Side-chain swaps in an antibody Fv against a SiaC family protein

An arginine on one of the target's helices stood out at this site, because both antibody chains reached it in the starting model. Around it lay a row of acidic residues, a hydrophobic patch and loops bearing tyrosines. The target was a SiaC family regulatory phosphoprotein domain-containing protein from Burkholderiaceae, possibly just one domain of it. Every structure and outcome here was computed by a prediction model, and none came from an assay.

Target sequence: MPTTLSFSDTALPALELAAQQATPSVKLDPTAGRVTLRGESYPENSPEFYRPIIDWVRHYLARQTSPLHIELELSYVNTGSIKCLMDLFDECEAAHQRGQAVSVAWRHHADNPRVREAAEEFRDELSLPFEISADAD

Starting Fv: VH: DVKLVESGGGLVKPGGSLKLSCAASGFTFSSYHMSWVRQTPEKRLEWVAIIYYRDDSTYYSDSVKGRFTISRDNAKNTLYLQMSSLKSEDTAMYYCTRELIIDLVTTGIDYWGQGTSVTVSS VL: DIQMTQSPASLSASVGETVTITCRASGNVKFALAWYQQKQGKSPQLLVYNANNLADGVPSRFSGSGSGTQYSLKINSLQPEDFGSYYCQHTVTYPLTFGGGTKLEIK

In silico complex, binder last:
């Protein structure tokens, strides 16, 4: 994970990181306006892992009027990751309340009701479009 | 002060039924997931069941699934455990428990009642 | 289901000693591990959550550590009030299983 992304350029950078045991894969796509996280999230330092992602989203929302879509396929999240996802969604919710098109989709395994329950608690706290769906795999 | 007081335990024969109650006070009952945990005569702790505050979703250990029903009445601040088809291995002290939630995630049990004893014996 | 194996099953120690209790999981519990203390005749009480966070009011001589499938509770400078039974519990997925317990007795 790069420690800092440069946002001083005229274009917001794309980023792609592979999943590891305790961290999801990350894809930040400025052209599509899409953030994708897949895997499990229980890093020892959740703020360090999530800070570049949150900063990227903050800069996208400050500079673009195009839609932003957040895709999550997180099969496990620890409390530190939940806290960081709260911060991420707060940025998205604020943009939504200003009239920007922001949406979230969270896909989970049908076998893992605890992840579904966390996703539902997020959805209940937010007004932006937030879809929760189960994979049959 | 958070207070959880169980009642309804007793001696029952195999195949019998009991309904346990837990009176809760000192906190906003309707905002917490609630659970039952039992302690066997051998002092093993066994998670039994949980009921979610948001939608009353329930989850059970395999050893009690289909025989026990956890429920709640938020108007009465009361948690219940309906036990049916009781077996000798259900003999235990039954604790009413409150789930600790940190950042939307259940992380353990922060309050336990004093327990109510259930003995299943011929 | 994830099984929790606790060791030792019993332990004798003197006041002032440092003791370590270990909990092993049959699968990765991802730091989602709690420790409880149960004094004789009382209900369990939370000591540690998320592997290494002390619950409110728990003395700093208690500490939790570990990762993956192996976790430990360490009690530095054992005090008379620390004798009793200790249990681990994972909270990663249902069922939320407990370890078999460790009885800590005064030598």
């Amino acid at each position: 994970m790069p420690t800092t992304l440069s946002f001083s350029d005229t274009a917001l950078p794309a980023l792609e990181l592979a999943a590891q045991q305790a961290t999801p894969s990350v894809k930040l796509d400025p052209t599509a306006g899409r953030v994708t996280l897949r895997g499990e999230s229980y890093p020892e330092n959740s703020p360090e892992f999530y800070r570049p992602i949150i900063d990227w989203v903050r800069h996208y929302l400050a500079r673009q009027t195009s839609p932003l879509h957040i895709e999550l396929e997180l099969s496990y999240v620890n409390t530190g990751s939940i806290k960081c996802l709260m911060d991420l969604f707060d940025e998205c919710e604020a943009a939504h309340q200003r009239g920007q098109a922001v949406s979230v989709a969270w896909r989970h395994h049908a076998d893992n009701p605890r992840v579904r329950e966390a996703a539902e608690e997020f959805r209940d706290e937010l007004s932006l479009p937030f879809e929760i769906s189960a994979d049959a795999d | 002060d958070v207070k959880l007081v169980e009642s309804g335990g007793g001696l029952v024969k195999p195949g019998g039924s009991l309904k346990l109650s837990c009176a809760a006070s000192g906190f906003t009952f309707s905002s917490y997931h609630m659970s039952w945990v039992r302690q066997t005569p051998e002092k093993r702790l066994e998670w039994v069941a949980i009921i979610y505050y948001r939608d009353d979703s329930t989850y059970y250990s395999d050893s009690v699934k289909g025989r026990f029903t956890i429920s709640r009445d938020n108007a009465k601040n009361t948690l219940y455990l309906q036990m049916s088809s009781l077996k000798s291995e259900d003999t235990a002290m039954y604790y009413c428990t409150r789930e600790l939630i940190i950042d939307l995630v259940t992380t353990g049990i922060d309050y336990w009642g004093q327990g109510t004893s259930v003995t299943v014996s011929s | 289901d994830i099984q929790m194996t606790q060791s030792p099953a019993s332990l004798s120690a003197s006041v002032g000693e440092t003791v370590t209790i270990t909990c092993r999981a049959s699968g990765n519990v991802k730091f989602a591990l709690a420790w409880y203390q149960q004094k004789q005749g009382k209900s369990p009480q939370l000591l540690v959550y998320n592997a290494n966070n002390l619950a409110d009011g728990v003395p700093s001589r208690f500490s939790g550590s570990g990762s993956g499938t192996q976790y430990s509770l360490k009690i530095n400078s054992l005090q008379p009030e620390d004798f009793g039974s200790y249990y681990c519990q994972h909270t990663v997925t249902y069922p939320l299983t407990f370890g078999g317990g460790t009885k800590l007795e005064i030598k």

Binder residues carry H: or L: for the heavy or light chain, while target residues have no prefix. Numbering is sequential along each chain and follows no antibody scheme. Each round was built on and compared with the reference, the best design up to that point.

Round 1 combined H:R54N in CDR-H2 with L:Y94W in CDR-L3. The arginine had formed salt bridges with E121 and D124, and the tyrosine had rested against P113 and R114, the arginine both chains reached. The variant ranked far lower, and the model could not place it reliably. Lost charge pairing or an oversized ring could have been responsible.

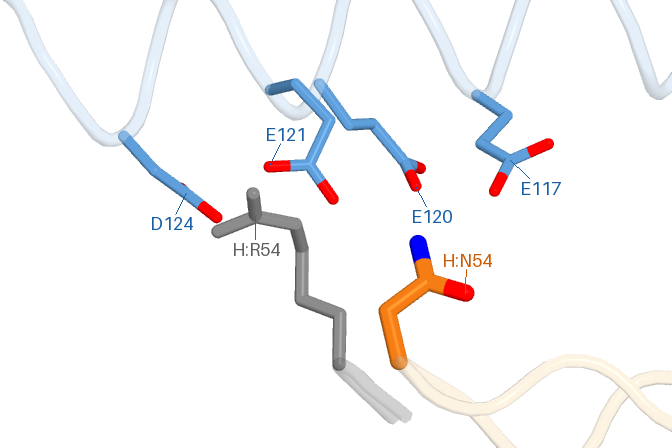
H:R54N near E117, E120, E121 and D124, with the old side chain gray, the new one orange and target residues blue. Each close-up shows one of several predicted models, with close polar atoms joined by dashes; the description keeps to bonds found in a majority of the models.

Round 2 tried H:R54K at the same acidic spot, with H:I102V shortening a CDR-H3 residue that touched T79. The ranking held about level, so the reference stayed. Lysine kept the salt bridges to E121 and D124, valine still met T79, and H:H33 gained a hydrogen bond to E117. Position 54 apparently accepted either positive side chain.

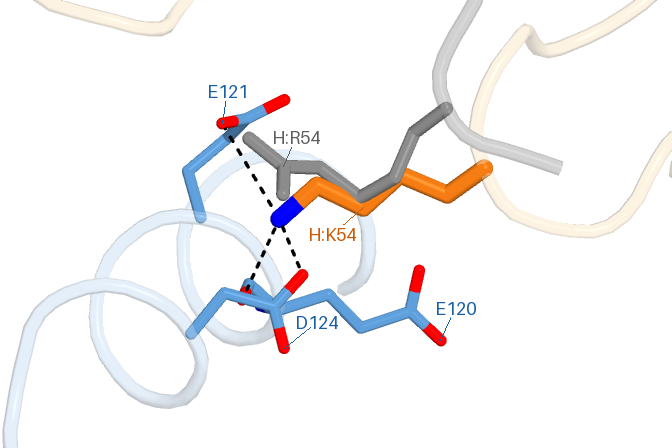
H:R54K with target residues E120, E121 and D124.

Round 3 made H:D55N and H:L104R. The aspartate had sat near the like-charged E120, and the leucine, in CDR-H3, had lain against I82, M86, E121 and F122. This design was predicted to bind better and became the reference. Asparagine made no lasting contact, while arginine kept I82 and F122 and added salt bridges to E121 and E125. Removing a repulsion and adding an attraction both plausibly suited the acidic surface, though their shares could not be separated.

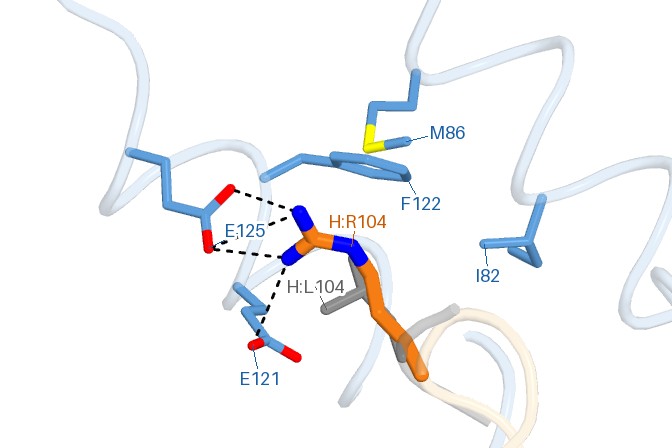
H:L104R among I82, M86, E121, F122 and E125.

Round 4 introduced H:R54M and H:R104Y. In the reference, H:R54 paired with E120 and D124, and H:R104 with E121 and E125. The swaps were computed to be strongly unfavorable. Methionine only grazed E121, while tyrosine touched M86, A118, E121 and F122 and hydrogen-bonded to E125. Its packing probably could not make up for the loss of positive charge at both positions.

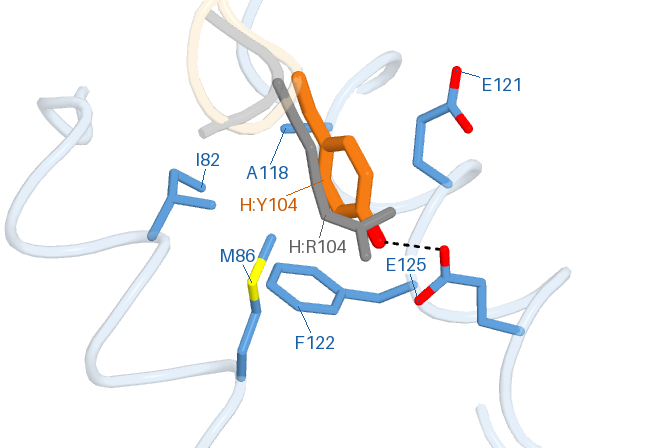
H:R104Y with I82, M86, A118, E121, F122 and E125.

Round 5 changed only H:R104H, replacing the arginine that stretched from I82 and F122 to the glutamates. It ranked lower. Histidine touched E121 and hydrogen-bonded to E125, but lost the salt bridges and the hydrophobic contacts. It was likely too short and too weakly charged to serve both surfaces.

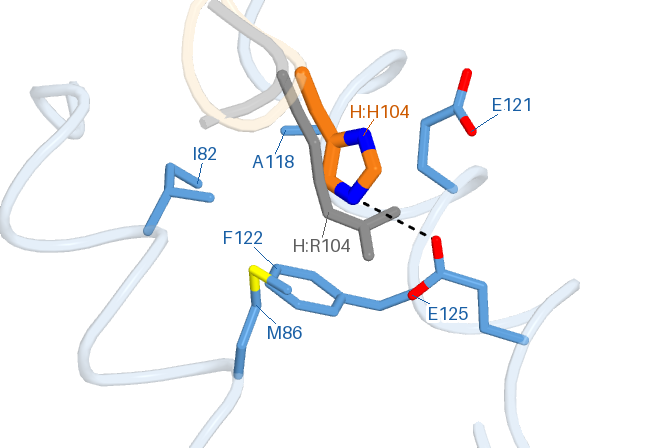
H:R104H beside I82, M86, A118, E121, F122 and E125.

Round 6 paired H:D103T with L:K30V. The aspartate had touched T79 and K83, and the CDR-L1 lysine had lain along Y42 and Y76 while forming a salt bridge with E40. Predicted binding was far worse, and no dependable bound structure emerged. Valine could offer neither the charge nor the reach of lysine, but the threonine may also have contributed.

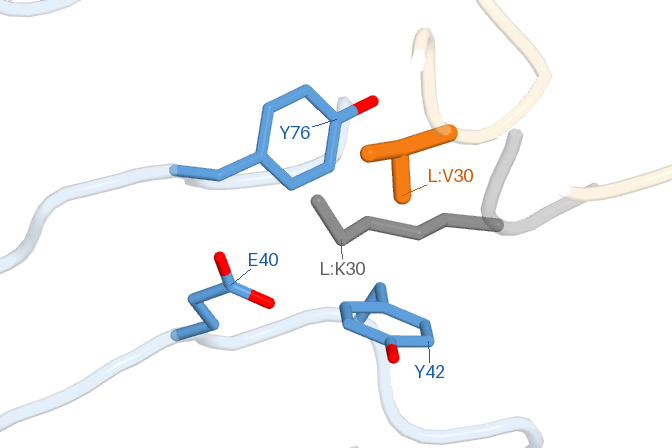
L:K30V near E40, Y42 and Y76.

In round 7, H:Y52F took the hydroxyl from a ring resting on E117, and H:R104K replaced the arginine bridging E121 and E125. The pair was computed to be unfavorable. Phenylalanine touched P113 and E117, while lysine kept the E125 salt bridge but lost the one to E121 and the contact with I82. H:Y59 also lost its hydrogen bond to R116. Either swap might have caused the drop.

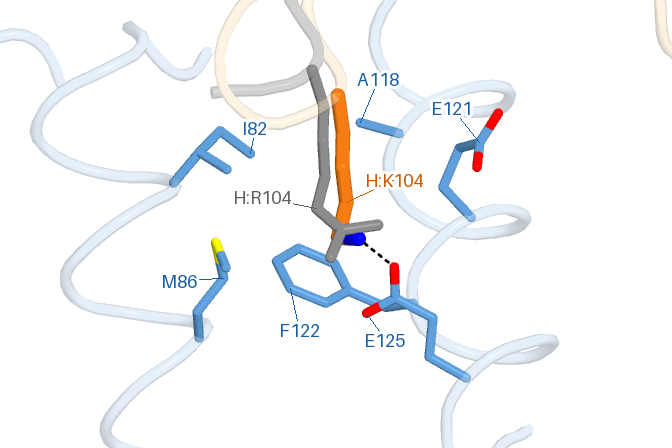
H:R104K with I82, M86, A118, E121, F122 and E125.

Round 8 made the single swap H:V105L, where valine had contacted T79 and I82. The design ranked far higher and took over as the reference. Leucine retained both contacts and extended to N78, while H:N55 gained a hydrogen bond to E117 and H:D103 came against I82. The longer hydrophobic side chain probably filled this space more fully and may have settled the neighboring loops.

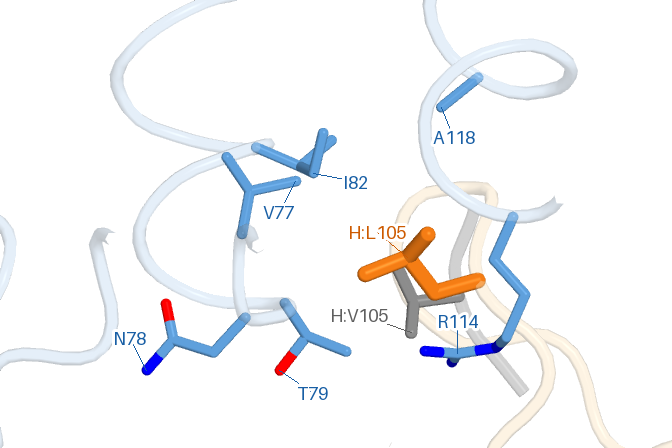
H:V105L among V77, N78, T79, I82, R114 and A118.

Round 9 placed histidines through H:R54H and H:L105H. The arginine had touched E121 and paired with D124, and the leucine had covered N78, T79 and I82. The variant was predicted to bind far worse. H:H54 hydrogen-bonded to E117 but made no salt bridge, and H:H105 met T79 and R114 while leaving I82, as did H:R104. Weaker charge pairing and poorer hydrophobic cover were both plausible causes.

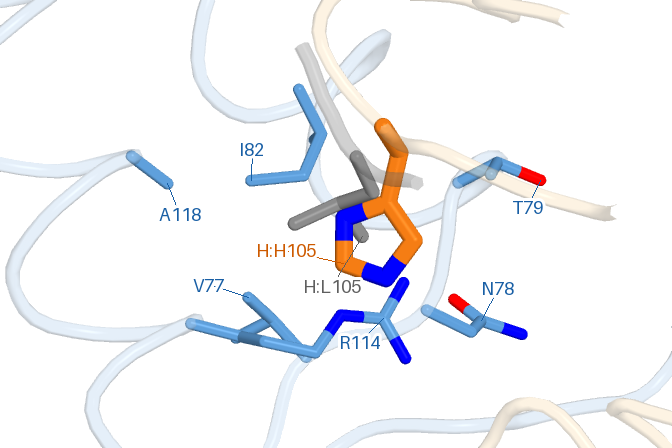
H:L105H with V77, N78, T79, I82, R114 and A118.

Round 10 brought H:S57R and L:A32T. The CDR-H2 serine had hydrogen-bonded to E117, and the CDR-L1 alanine had just brushed Y76. The ranking fell steeply. Threonine hydrogen-bonded to Y76, and arginine paired with E120 but sat close to the like-charged R116. H:N55 and H:Y59 lost their hydrogen bonds to E117, suggesting that the new salt bridge came at the expense of a useful polar network.

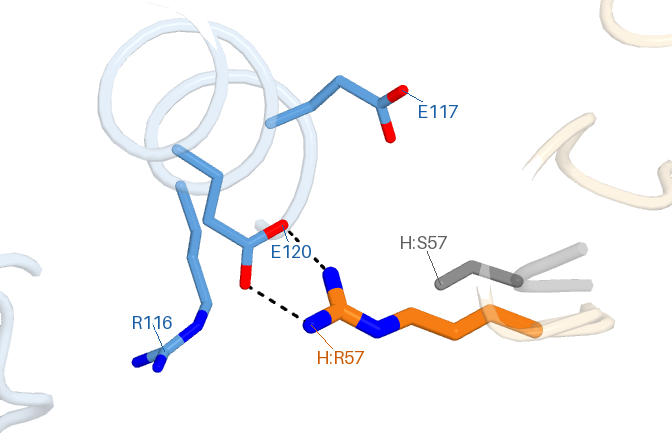
H:S57R beside R116, E117 and E120.

Round 11 combined H:N55H with H:R104K. Asparagine had hydrogen-bonded to E117, and arginine had touched I82, M86 and F122 while pairing with E121 and E125. Predicted binding was essentially unchanged, and the reference stood. Histidine found no consistent partner, while lysine kept the packing and the E125 salt bridge. Lysine thus seemed a workable substitute here, unless the two swaps offset each other.

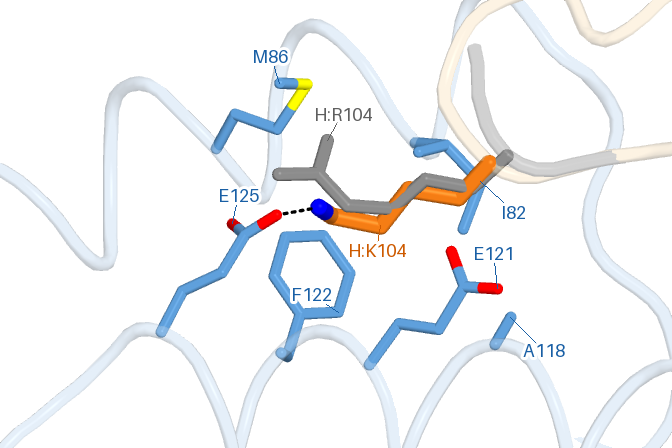
H:R104K against I82, M86, A118, E121, F122 and E125.

Round 12 applied H:R104F and H:L105V to the arginine that bridged the glutamates and the leucine that lay on N78, T79 and I82. The result ranked lower. Phenylalanine touched the same residues as arginine without the salt bridges, valine kept only T79, and H:N55 and H:S57 lost their bonds to E117. Reversing round 8 might alone have explained the decline, so the cost of phenylalanine remained uncertain.

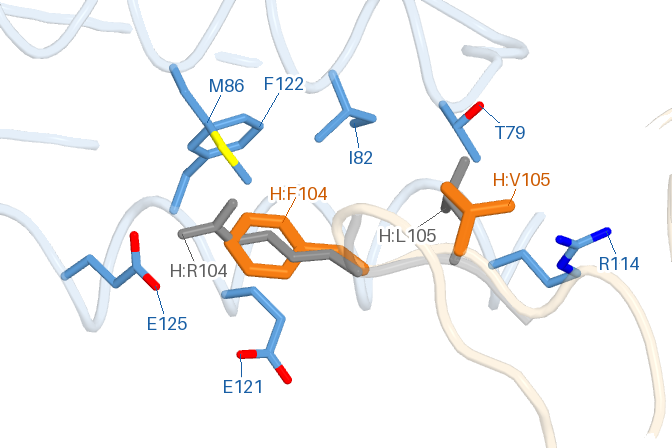
H:R104F and H:L105V with T79, I82, M86, R114, E121, F122 and E125.

Round 13 joined H:S57R, at the serine bonded to E117, with H:L105P, at the leucine covering N78, T79 and I82. The combination was computed to be highly unfavorable. Arginine lay against E117 and paired with E120, while proline touched only R114. H:Y52 gained a bond to E117, but H:N55 lost its own and H:R104 left F122. Proline may have distorted the loop, and arginine may again have crowded CDR-H2.

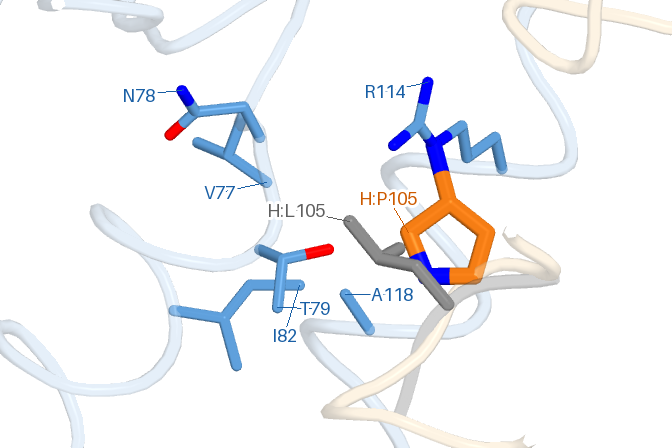
H:L105P near V77, N78, T79, I82, R114 and A118.

Round 14 made H:N55G and H:D103I, replacing an asparagine bonded to E117 and an aspartate touching T79, I82 and K83. This variant ranked far below the reference. Glycine held no contact, isoleucine kept I82 and K83 but lost T79, and H:S57 no longer bonded to E117. A looser CDR-H2 or a poorly fitting branched side chain at 103 could have accounted for it.

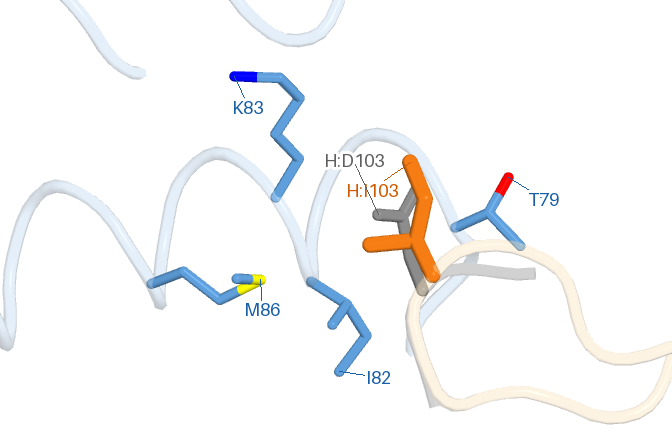
H:D103I with T79, I82, K83 and M86.

Round 15 coupled H:D103N, at the aspartate against T79, I82 and K83, with H:R104K, at the arginine spanning the hydrophobic patch and the glutamates. The design was predicted to bind better and became the reference. Asparagine kept those contacts and added a hydrogen bond to the T79 backbone, while lysine preserved the packing and the salt bridges to E121 and E125. The amide's ability to donate a hydrogen bond was a plausible source of the gain, although neither swap was tested alone.

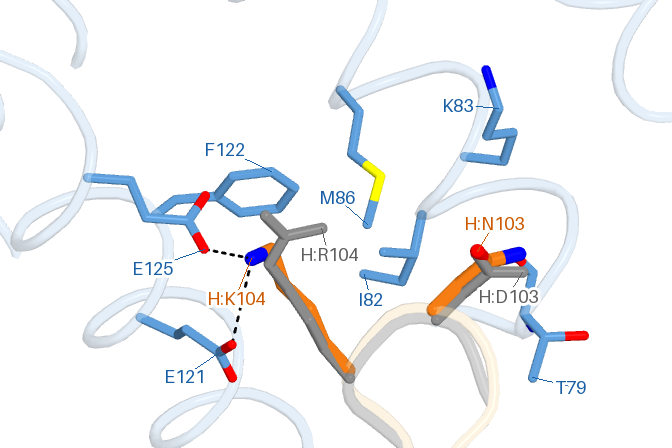
H:D103N and H:R104K with T79, I82, K83, M86, E121, F122 and E125.

The round 15 design was the best overall, ranking far higher than the start with a confidently predicted interface. It carried H:D55N, H:D103N, H:L104K and H:V105L, with the light chain unchanged.

Final Fv: VH: DVKLVESGGGLVKPGGSLKLSCAASGFTFSSYHMSWVRQTPEKRLEWVAIIYYRNDSTYYSDSVKGRFTISRDNAKNTLYLQMSSLKSEDTAMYYCTRELIINKLTTGIDYWGQGTSVTVSS VL: DIQMTQSPASLSASVGETVTITCRASGNVKFALAWYQQKQGKSPQLLVYNANNLADGVPSRFSGSGSGTQYSLKINSLQPEDFGSYYCQHTVTYPLTFGGGTKLEIK

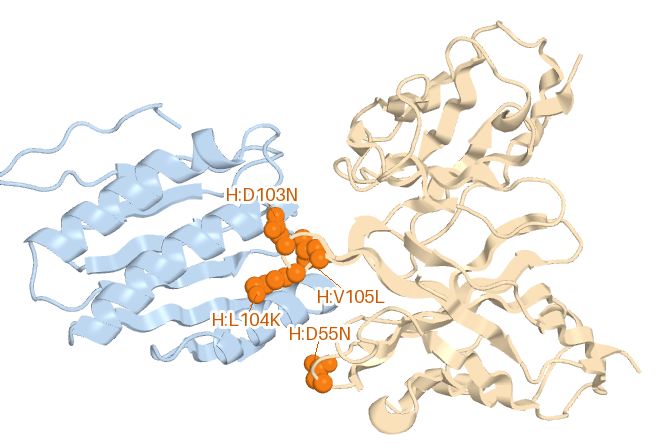
The final complex, with the target pale blue, the binder pale orange and side chains that differ from the start as orange spheres.

The predictions favored long, positive side chains facing the acidic helix: arginine or lysine at H:54 for E121 and D124, and at H:104 to lie across I82, M86 and F122 and reach E121 and E125. The clearest single gain was leucine at H:105, against N78, T79 and I82. The best design also had asparagine at H:103 for the T79 backbone, and neutral polar residues at H:55, H:57 and H:59 around E117. It retained L:K30 against E40, Y42 and Y76, along with L:Y94 and backbone hydrogen bonds at R114, though these were never tested in isolation.

The predictions argued against histidine at H:104. With less certainty, because the swaps came in pairs, they also disfavored losing the charge at H:54 or L:30, aromatic rings at H:104, branched threonine or isoleucine at H:103, and histidine or proline at H:105. Extra positive charge was no general remedy: both designs with arginine at H:57 gained a salt bridge, lost hydrogen bonds to E117 and ranked far lower.